# A minibinder against cobalt-precorrin-5A hydrolase

The target, cobalt-precorrin-5A hydrolase: MTAISTAPTLVVGLGCQRGCPASTLRALLDQALQAHNIELRAIRALASLDLKRDEPGLLELAEQLALPLTLFNSTQLATYEPHLSHHSQIAFERTGCYGVAESAALALAEQLAQTPARLLILRQKYGQATLALASSA

The starting design, a 94-residue minibinder: SLEALRRFRDYLYENDPLFRRGYRGARQGRAAAEEALADATDADMDNFYLKFIREGRERGFLSDADIEIFKEFVRQNEFNDFGDFMYKFYKFLQ

Backbone model:
């Protein structure tokens, strides 16, 4: 048998303002996946910034989905700055990262698949939440 | 100082129509600020931030210490949109 292709590694990156409810994050996720015809079960993991480690909504979402949540510091995410669709100056002032959702998604997808990742869903915003999705083969 | 930020605010009010519209709204309240800047983008909000960080210094209105006061205001607040940013900035300068 010849080599069998594997399904891509899909990772959702999330950003949020302080106190963002899990329901807001979930609504954004569901809308984004539906719009791109991606099944929730295809998602391998969630990613975000280490400053969000104690956000109850983010932790609750990860628990609801039974998905691992990996957090990166701003130095780790800085590597992905050239690949971002937009560089938010206000986000950088607050967090040290120009785009948490996109960079965290890229970082974790690349980490899990050990191949370069690309954005499949560019940054989406809904209320206090942001989301992006990265794919790595 | 806050006085330096107020002088640069006055400069922007005279010279930047988008800022003037938003700030006039903010003086009337949060809802008015949001209405006044309802069509503004995230890029417009970033440009406003950059005016204080770059133009304020380049034009001689703001020292590094003055800019740090503005940066601390940004770090200490959450902004839902540009109108909310403008309203909170107005309140900050009171």
């Amino acid at each position: 048998m010849t080599a069998i292709s594997t399904a891509p590694t899909l990772v959702v990156g999330l950003g949020c303002q302080r106190g963002c409810p899990a329901s807001t994050l979930r609504a954004l996720l569901d809308q984004a996946l539906q719009a791109h015809n991606i099944e929730l079960r295809a998602i391998r993991a969630l990613a975000s910034l280490d400053l969000k480690r104690d956000e109850p909504g983010l932790l609750e979402l990860a628990e609801q989905l039974a998905l691992p949540l990996t957090l990166f510091n701003s130095t780790q995410l800085a590597t992905y700055e050239p690949h971002l669709s937009h560089h938010s100056q206000i986000a950088f002032e607050r967090t040290g990262c120009y785009g948490v959702a996109e960079s965290a998604a890229l970082a974790l997808a690349e980490q899990l698949a050990q191949t370069p990742a690309r954005l499949l869903i560019l940054r989406q915003k809904y209320g206090q939440a942001t989301l992006a999705l990265a794919s790595s083969a | 100082s806050l006085e330096a930020l107020r002088r640069f605010r006055d400069y922007l009010y005279e010279n930047d129509p988008l800022f003037r519209r938003g700030y006039r709204g903010a003086r009337q309240g949060r809802a008015a600020a949001e209405e006044a800047l309802a069509d503004a983008t995230d890029a417009d909000m970033d440009n406003f931030y950059l005016k204080f960080i770059r133009e304020g210094r380049e034009r001689g209105f703001l020292s590094d210490a003055d800019i740090e006061i503005f940066k601390e205001f940004v770090r200490q607040n959450e902004f839902n949109d540009f109108g909310d940013f403008m309203y909170k900035f107005y309140k900050f300068l009171q």

The site on the target comprised a helical stretch bearing Q89, I90, E93 and R94, the strand residue K125, and the loop residues Q17, R18, H86, S88, R123, G127 and Q128. All structures and binding outcomes described here were computational estimates, and none was measured.

At the start, binder helix 4 placed D42 against target R123 and K125, and M45, D46, Y49 and L50 along the target segment from H86 to E93. From binder helix 5, K71 and R75 met target E93. In the following loop, binder E78 paired with target R18 and R94, while F85 of binder helix 6 touched target I90. Each mutant was made from the best design so far, called the template, and every edit was to the binder.

## Helices 4 and 5 along the target helix

The mutant A43D/M45F was a poorer predicted binder than the starting design. On binder helix 4, D43 gained a hydrogen bond to target H86, and F45 lay against target I90 as methionine had. Binder V74 came into contact with target I90 while binder F85 lost it. The rigid ring may have disturbed the packing there, though neither edit was tested alone.

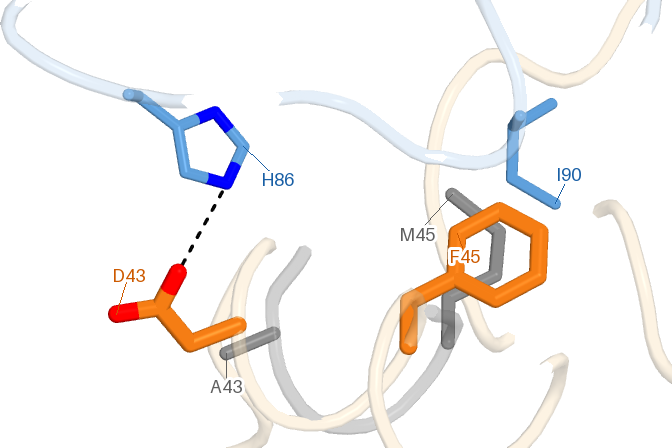
A43D/M45F beside target H86 and I90, with old side chains in gray, new ones in orange and target residues in blue. Only one of the repeated predictions is pictured each time, with dashes for its possible hydrogen bonds; some don't hold up in repeat predictions, and the text doesn't count them.

V74G/Q76E also gave a poorer predicted binder. On helix 5, valine had grazed target I90, E93 and R94, whereas glycine grazed only the last, and position 76 lost its faint contact with target R18. Binder D46 also exchanged a hydrogen bond to the target Q89 backbone for one to target S88. Glycine tends to destabilize helices, which may have contributed.

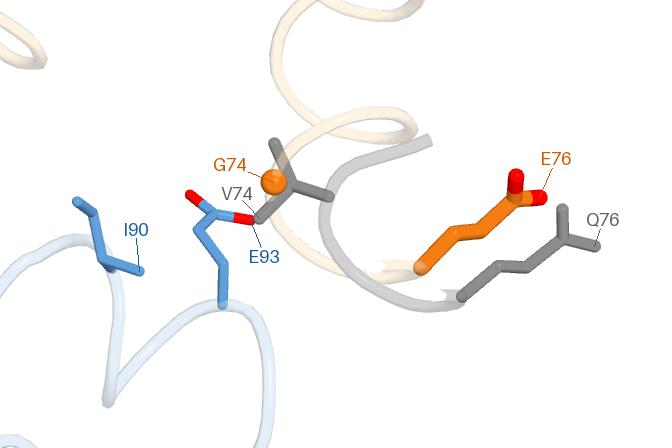
V74G/Q76E with target I90 and E93.

The single edit L50E made a better predicted binder and entered the template. Glutamate on helix 4 rested against target Q89 just as leucine had. Binder D46 gave up packing against target Q89 but gained a hydrogen bond to target S88, and binder E78 settled against target R94. A polar side chain plausibly suited the neighboring glutamine better than a hydrophobic one.

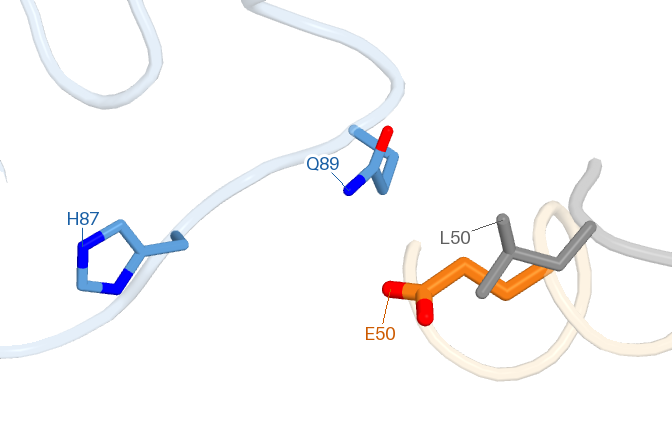
L50E near target H87 and Q89.

With V74S/F79L, the design became a much poorer predicted binder. In the template, V74 lay against target E93 and its backbone bonded to target R94, while the backbone of loop residue F79 bonded to target Q17. Serine and leucine kept only glancing contacts. Because backbone bonds were lost, the original side chains may have helped hold the main chain in position.

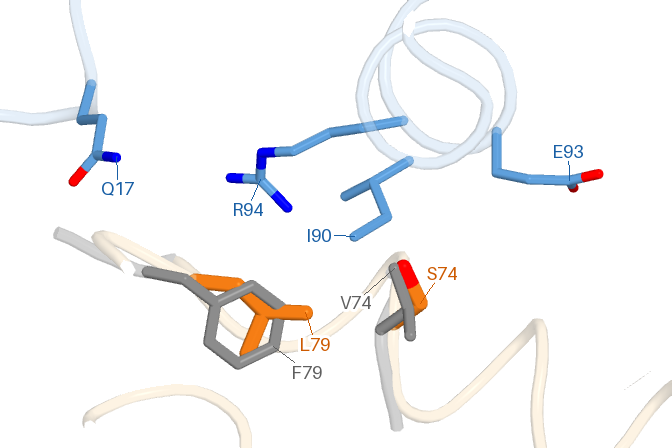
V74S/F79L among target Q17, I90, E93 and R94.

## The basic residues flanking the site

D42Y/Q76Y was a far poorer predicted binder than the template. On helix 4, D42 had formed salt bridges with target R123 and K125; tyrosine still touched both but could not complement their charge. On helix 5, Y76 found no stable partner where glutamine had brushed target R94. The lost charge pairing seemed the likelier cause.

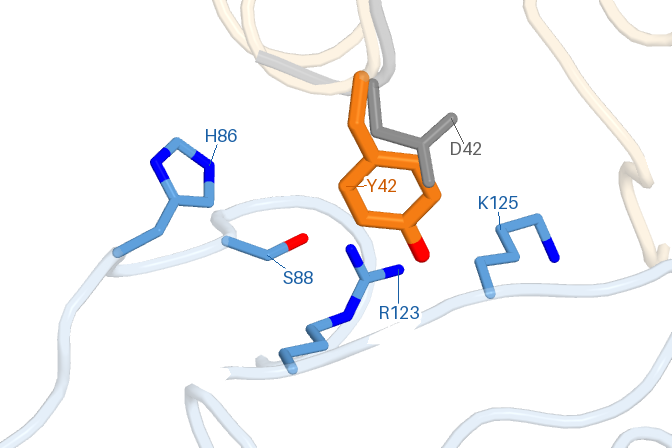
D42Y with target H86, S88, R123 and K125.

The loop edits E78N/F79Y produced a better predicted binder, and both were carried forward. N78 gave up glutamate's salt bridges to target R18 and R94, kept the bond to the target R18 backbone, and formed hydrogen bonds with target R94 and Q128. Y79 retained the backbone bond to target Q17. An amide both donates and accepts hydrogen bonds and may have fitted this polar spot better, but the two edits were not separated.

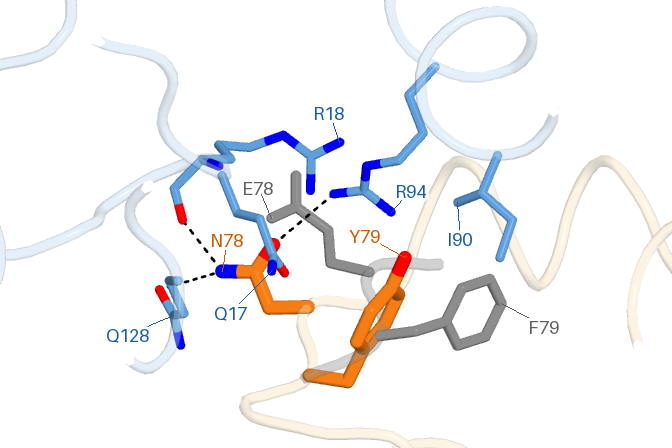
E78N/F79Y amid target Q17, R18, I90, R94 and Q128.

R24E/Q76E yielded a much poorer predicted binder. Position 24, on helix 2, had no lasting target contact before or after. E76 replaced glutamine's backbone bond to target R18 with a salt bridge, while binder D46 lost its bonds to target S88 and the target I90 backbone. A new salt bridge was thus no guarantee of a better interface.

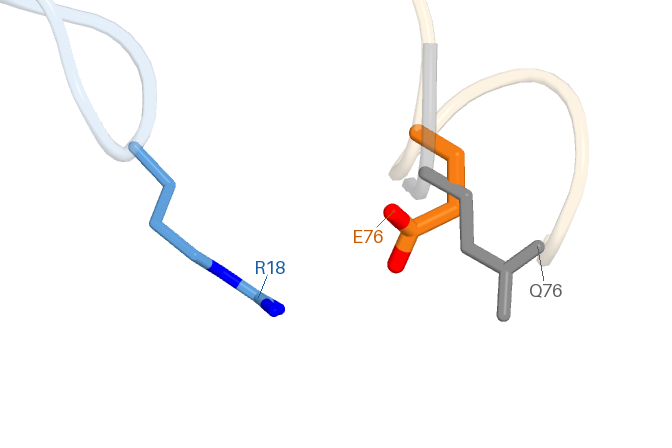
Q76E and target R18, with the old binder laid onto the new pose.

N80S/D81S, farther along the loop, was a poorer predicted binder. S80 kept the backbone bond to target K125 and added contact with target G127. S81 lost aspartate's marginal contact with target K125, and binder N78 lost its bond to target Q128. These small shifts did not clearly explain the result.

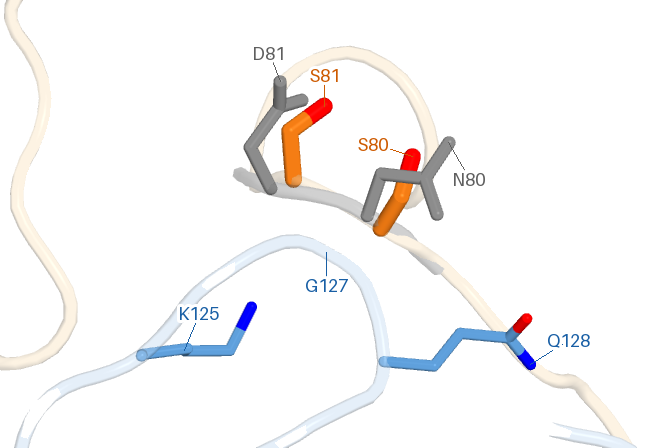
N80S/D81S near target K125, G127 and Q128.

Q76E alone left predicted binding essentially unchanged and was not kept. The backbone bond to target R18 dwindled to a slight contact, apparently at little cost. This suggested that the earlier declines with Q76E arose from its partners, V74G and R24E, or from the combinations. Reversing the charge at binder position 24 might have acted through the fold.

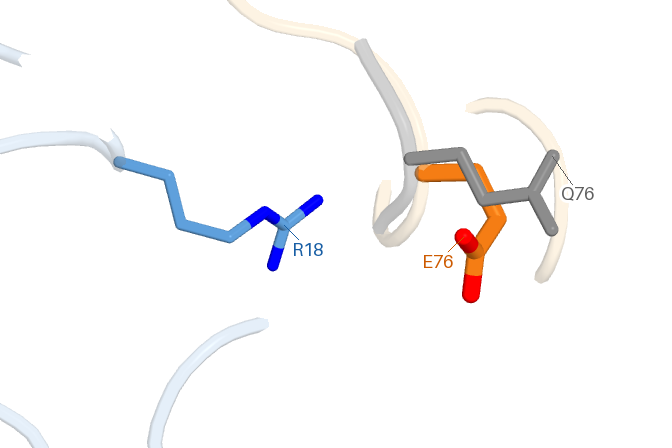
Q76E beside target R18.

## Around target I90 and E93

K71E/R75K made a far poorer predicted binder. Both helix 5 residues had lain against target E93, with R75 forming a salt bridge. Now E71 put a negative charge beside that glutamate, and K75 only skimmed target E93 and R94. Repulsion and the shorter reach of lysine were both plausible causes.

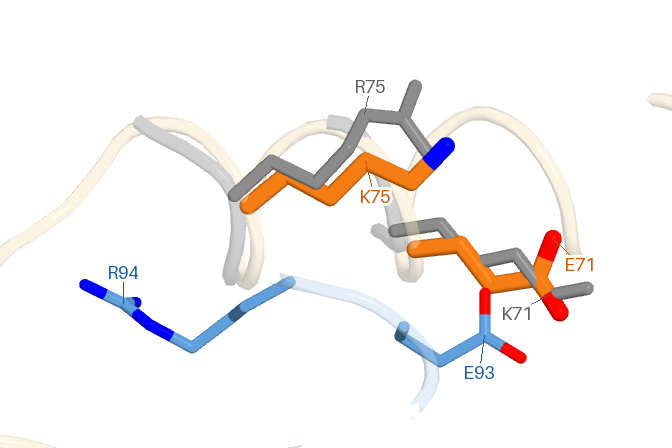
K71E/R75K with target E93 and R94.

The mutant D46L/Y79D was likewise a much poorer predicted binder. It could not be placed reliably on the target, so its contacts were unknown. In the template, D46 on helix 4 bonded to target H86 and S88 and to the backbone of target Q89 and I90, which a leucine side chain cannot do. The loop edit also replaced an aromatic ring with a charge, so either edit could have mattered.

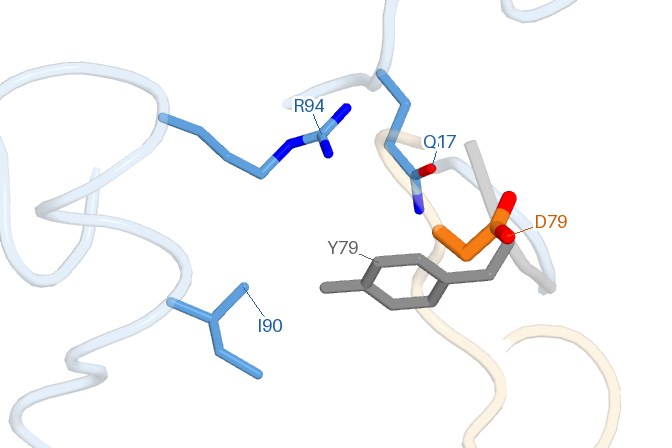
Y79D with target Q17, I90 and R94, the mutant laid onto the template's pose.

V74I/Q76E was neither a better nor a poorer predicted binder, and the template stayed. Positions 74 and 76 kept their backbone bonds to target R94 and R18, respectively, and binder K71 gained a salt bridge to target E93. Set beside the glycine and serine mutants, this suggested that a branched hydrophobic residue suited position 74.

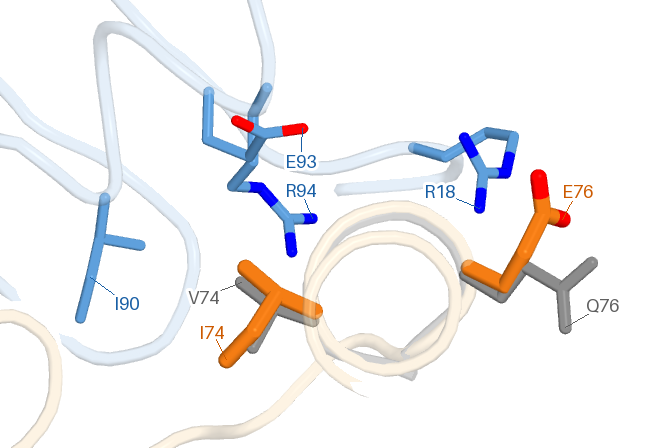
V74I/Q76E among target R18, I90, E93 and R94.

Y49N/D81Y resulted in a far poorer predicted binder, with no trustworthy model of the complex. Y49 on helix 4 had spanned target Q89, I90 and E93, a surface that asparagine was probably too small to cover. Loop residue D81 had only grazed target K125, although a bulky ring there could have done its own harm.

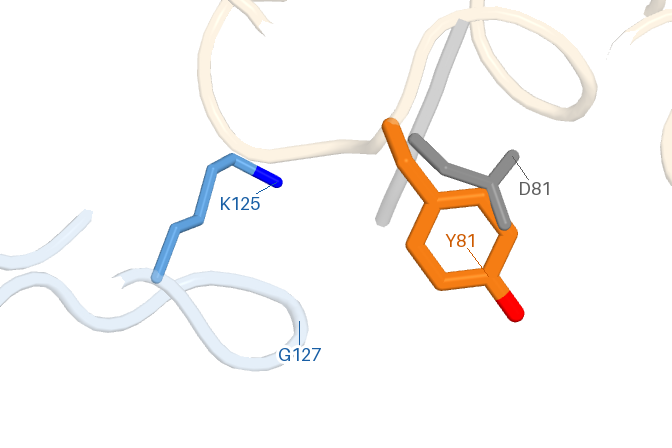
D81Y near target K125 and G127, the mutant laid onto the template's pose.

With D42E/R75V came another much poorer predicted binder. E42 preserved the salt bridge to target R123 but no longer rested on target K125. V75 kept its backbone bond to target R18 while losing both packing and charge pairing with target E93. Binder D46 also lost its hold on target S88 and the target I90 backbone. Removing the arginine was a likely cause, though the longer acid may have shifted helix 4.

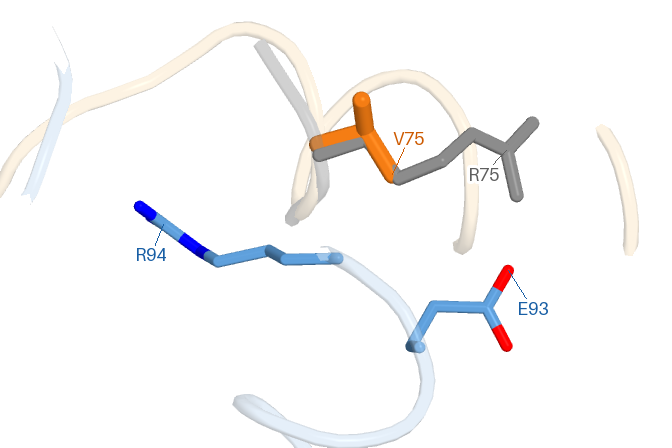
R75V beside target E93 and R94.

F8A/Y79W was a better predicted binder and became the template. Position 8, on helix 1, made no steady contact in either form. In the loop, W79 kept the backbone bond to target Q17 and added packing against target I90 and R94, while binder K71 gained a salt bridge to target E93. The larger ring probably helped by covering the isoleucine and the arginine's side chain, though a contribution from F8A could not be excluded.

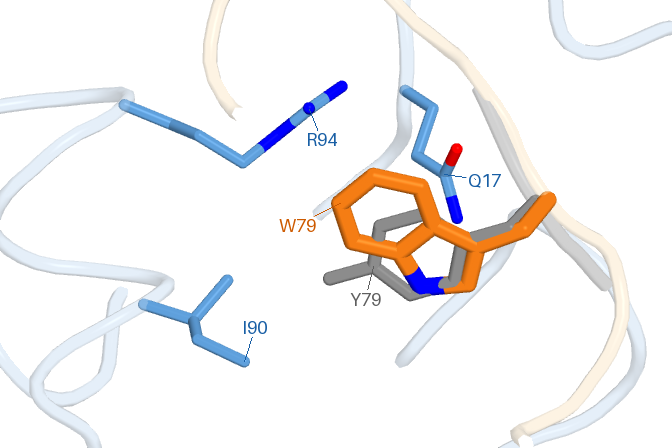
Y79W with target Q17, I90 and R94.

## Helix 4 and the loop near target K125

D46S/E50D proved a much poorer predicted binder. Both edits shortened side chains on helix 4. S46 retained only the bond to target H86, losing those to target S88 and the backbone of target Q89 and I90, and D50 scarcely reached target Q89. Loss of that hydrogen-bond network probably accounted for much of the decline.

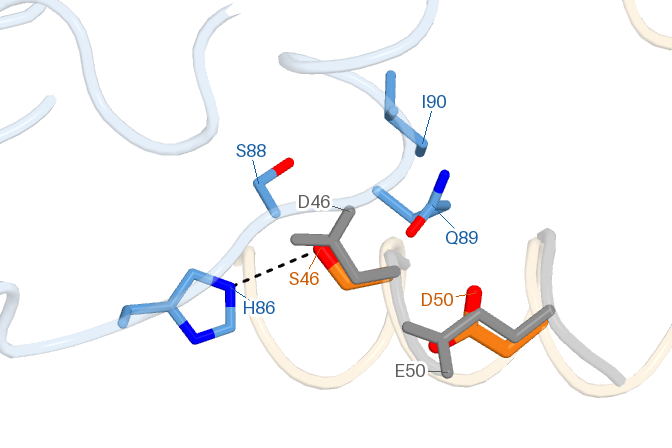
D46S/E50D along target H86, S88, Q89 and I90.

D81N gave a comparable predicted binder and was not retained. Like aspartate, asparagine only brushed target K125, so the charge seemed dispensable. Binder N78 lost its bond to target Q128, which suggested that this bond alone counted for little.

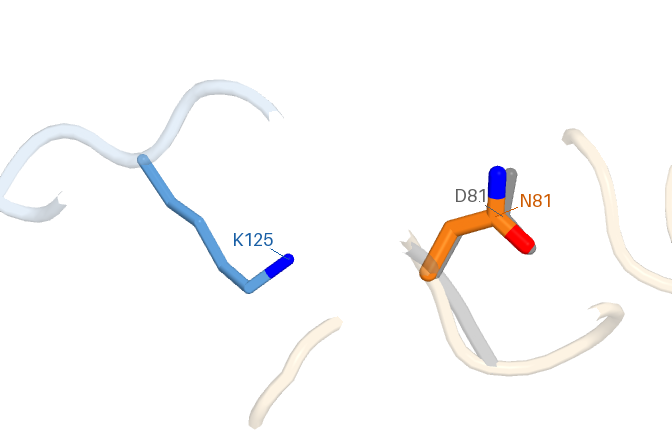
D81N beside target K125.

D46N/N80S was a poorer predicted binder than the template. N46 still bonded to the backbone of target Q89 and I90, but no longer to target H86 or S88. S80 preserved the backbone bond to target K125. The amide looked like an incomplete substitute for the carboxylate, although N80S had appeared in an earlier poorer mutant and may have shared responsibility.

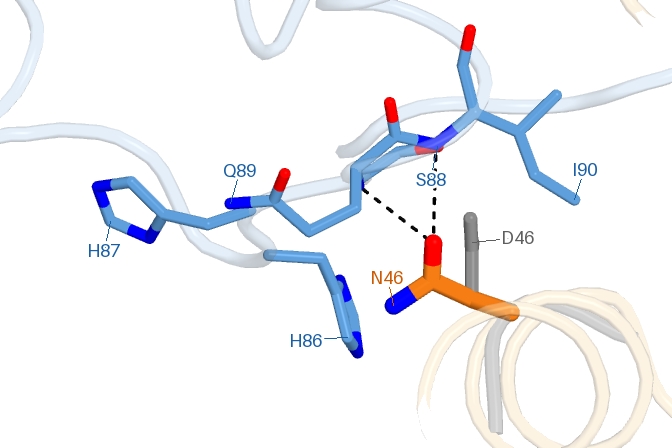
D46N with target H86, H87, S88, Q89 and I90.

## The whole interface

The best design carried F8A/L50E/E78N/F79W and was a far better predicted binder than the start, with a confidently modelled interface.

Its sequence: SLEALRRARDYLYENDPLFRRGYRGARQGRAAAEEALADATDADMDNFYEKFIREGRERGFLSDADIEIFKEFVRQNNWNDFGDFMYKFYKFLQ

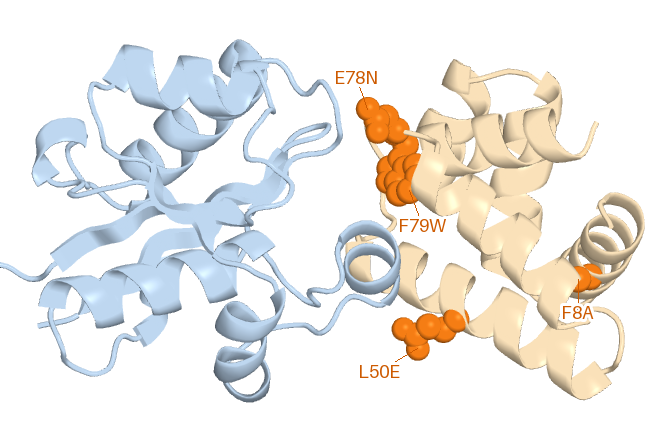
The final complex, with the target in pale blue, the binder in pale orange and side chains that differ from the start as orange spheres.

On binder helix 4, the predictions favored aspartate at 42 for target R123 and K125, and aspartate at 46 for hydrogen bonds to target H86, S88 and the adjoining backbone. They also favored methionine at 45 and tyrosine at 49 over target I90, and glutamate at 50 beside target Q89. On helix 5, they favored lysine at 71 and arginine at 75 facing target E93, with valine or isoleucine at 74. Binder positions 74 to 80 supplied a run of mostly backbone hydrogen bonds, and did best with asparagine at 78 and a large aromatic residue at 79. Glutamate was tolerated at 76 and asparagine at 81.

Although most edits came in pairs, the predictions argued against placing an acid near target E93, removing the carboxylates at binder positions 42 and 46, or shrinking the binder side chains at 49, 74, 75 and 79. Overall, they favored a binder that covered target I90 with nonpolar surface and surrounded it with well-placed hydrogen bonds and complementary charges.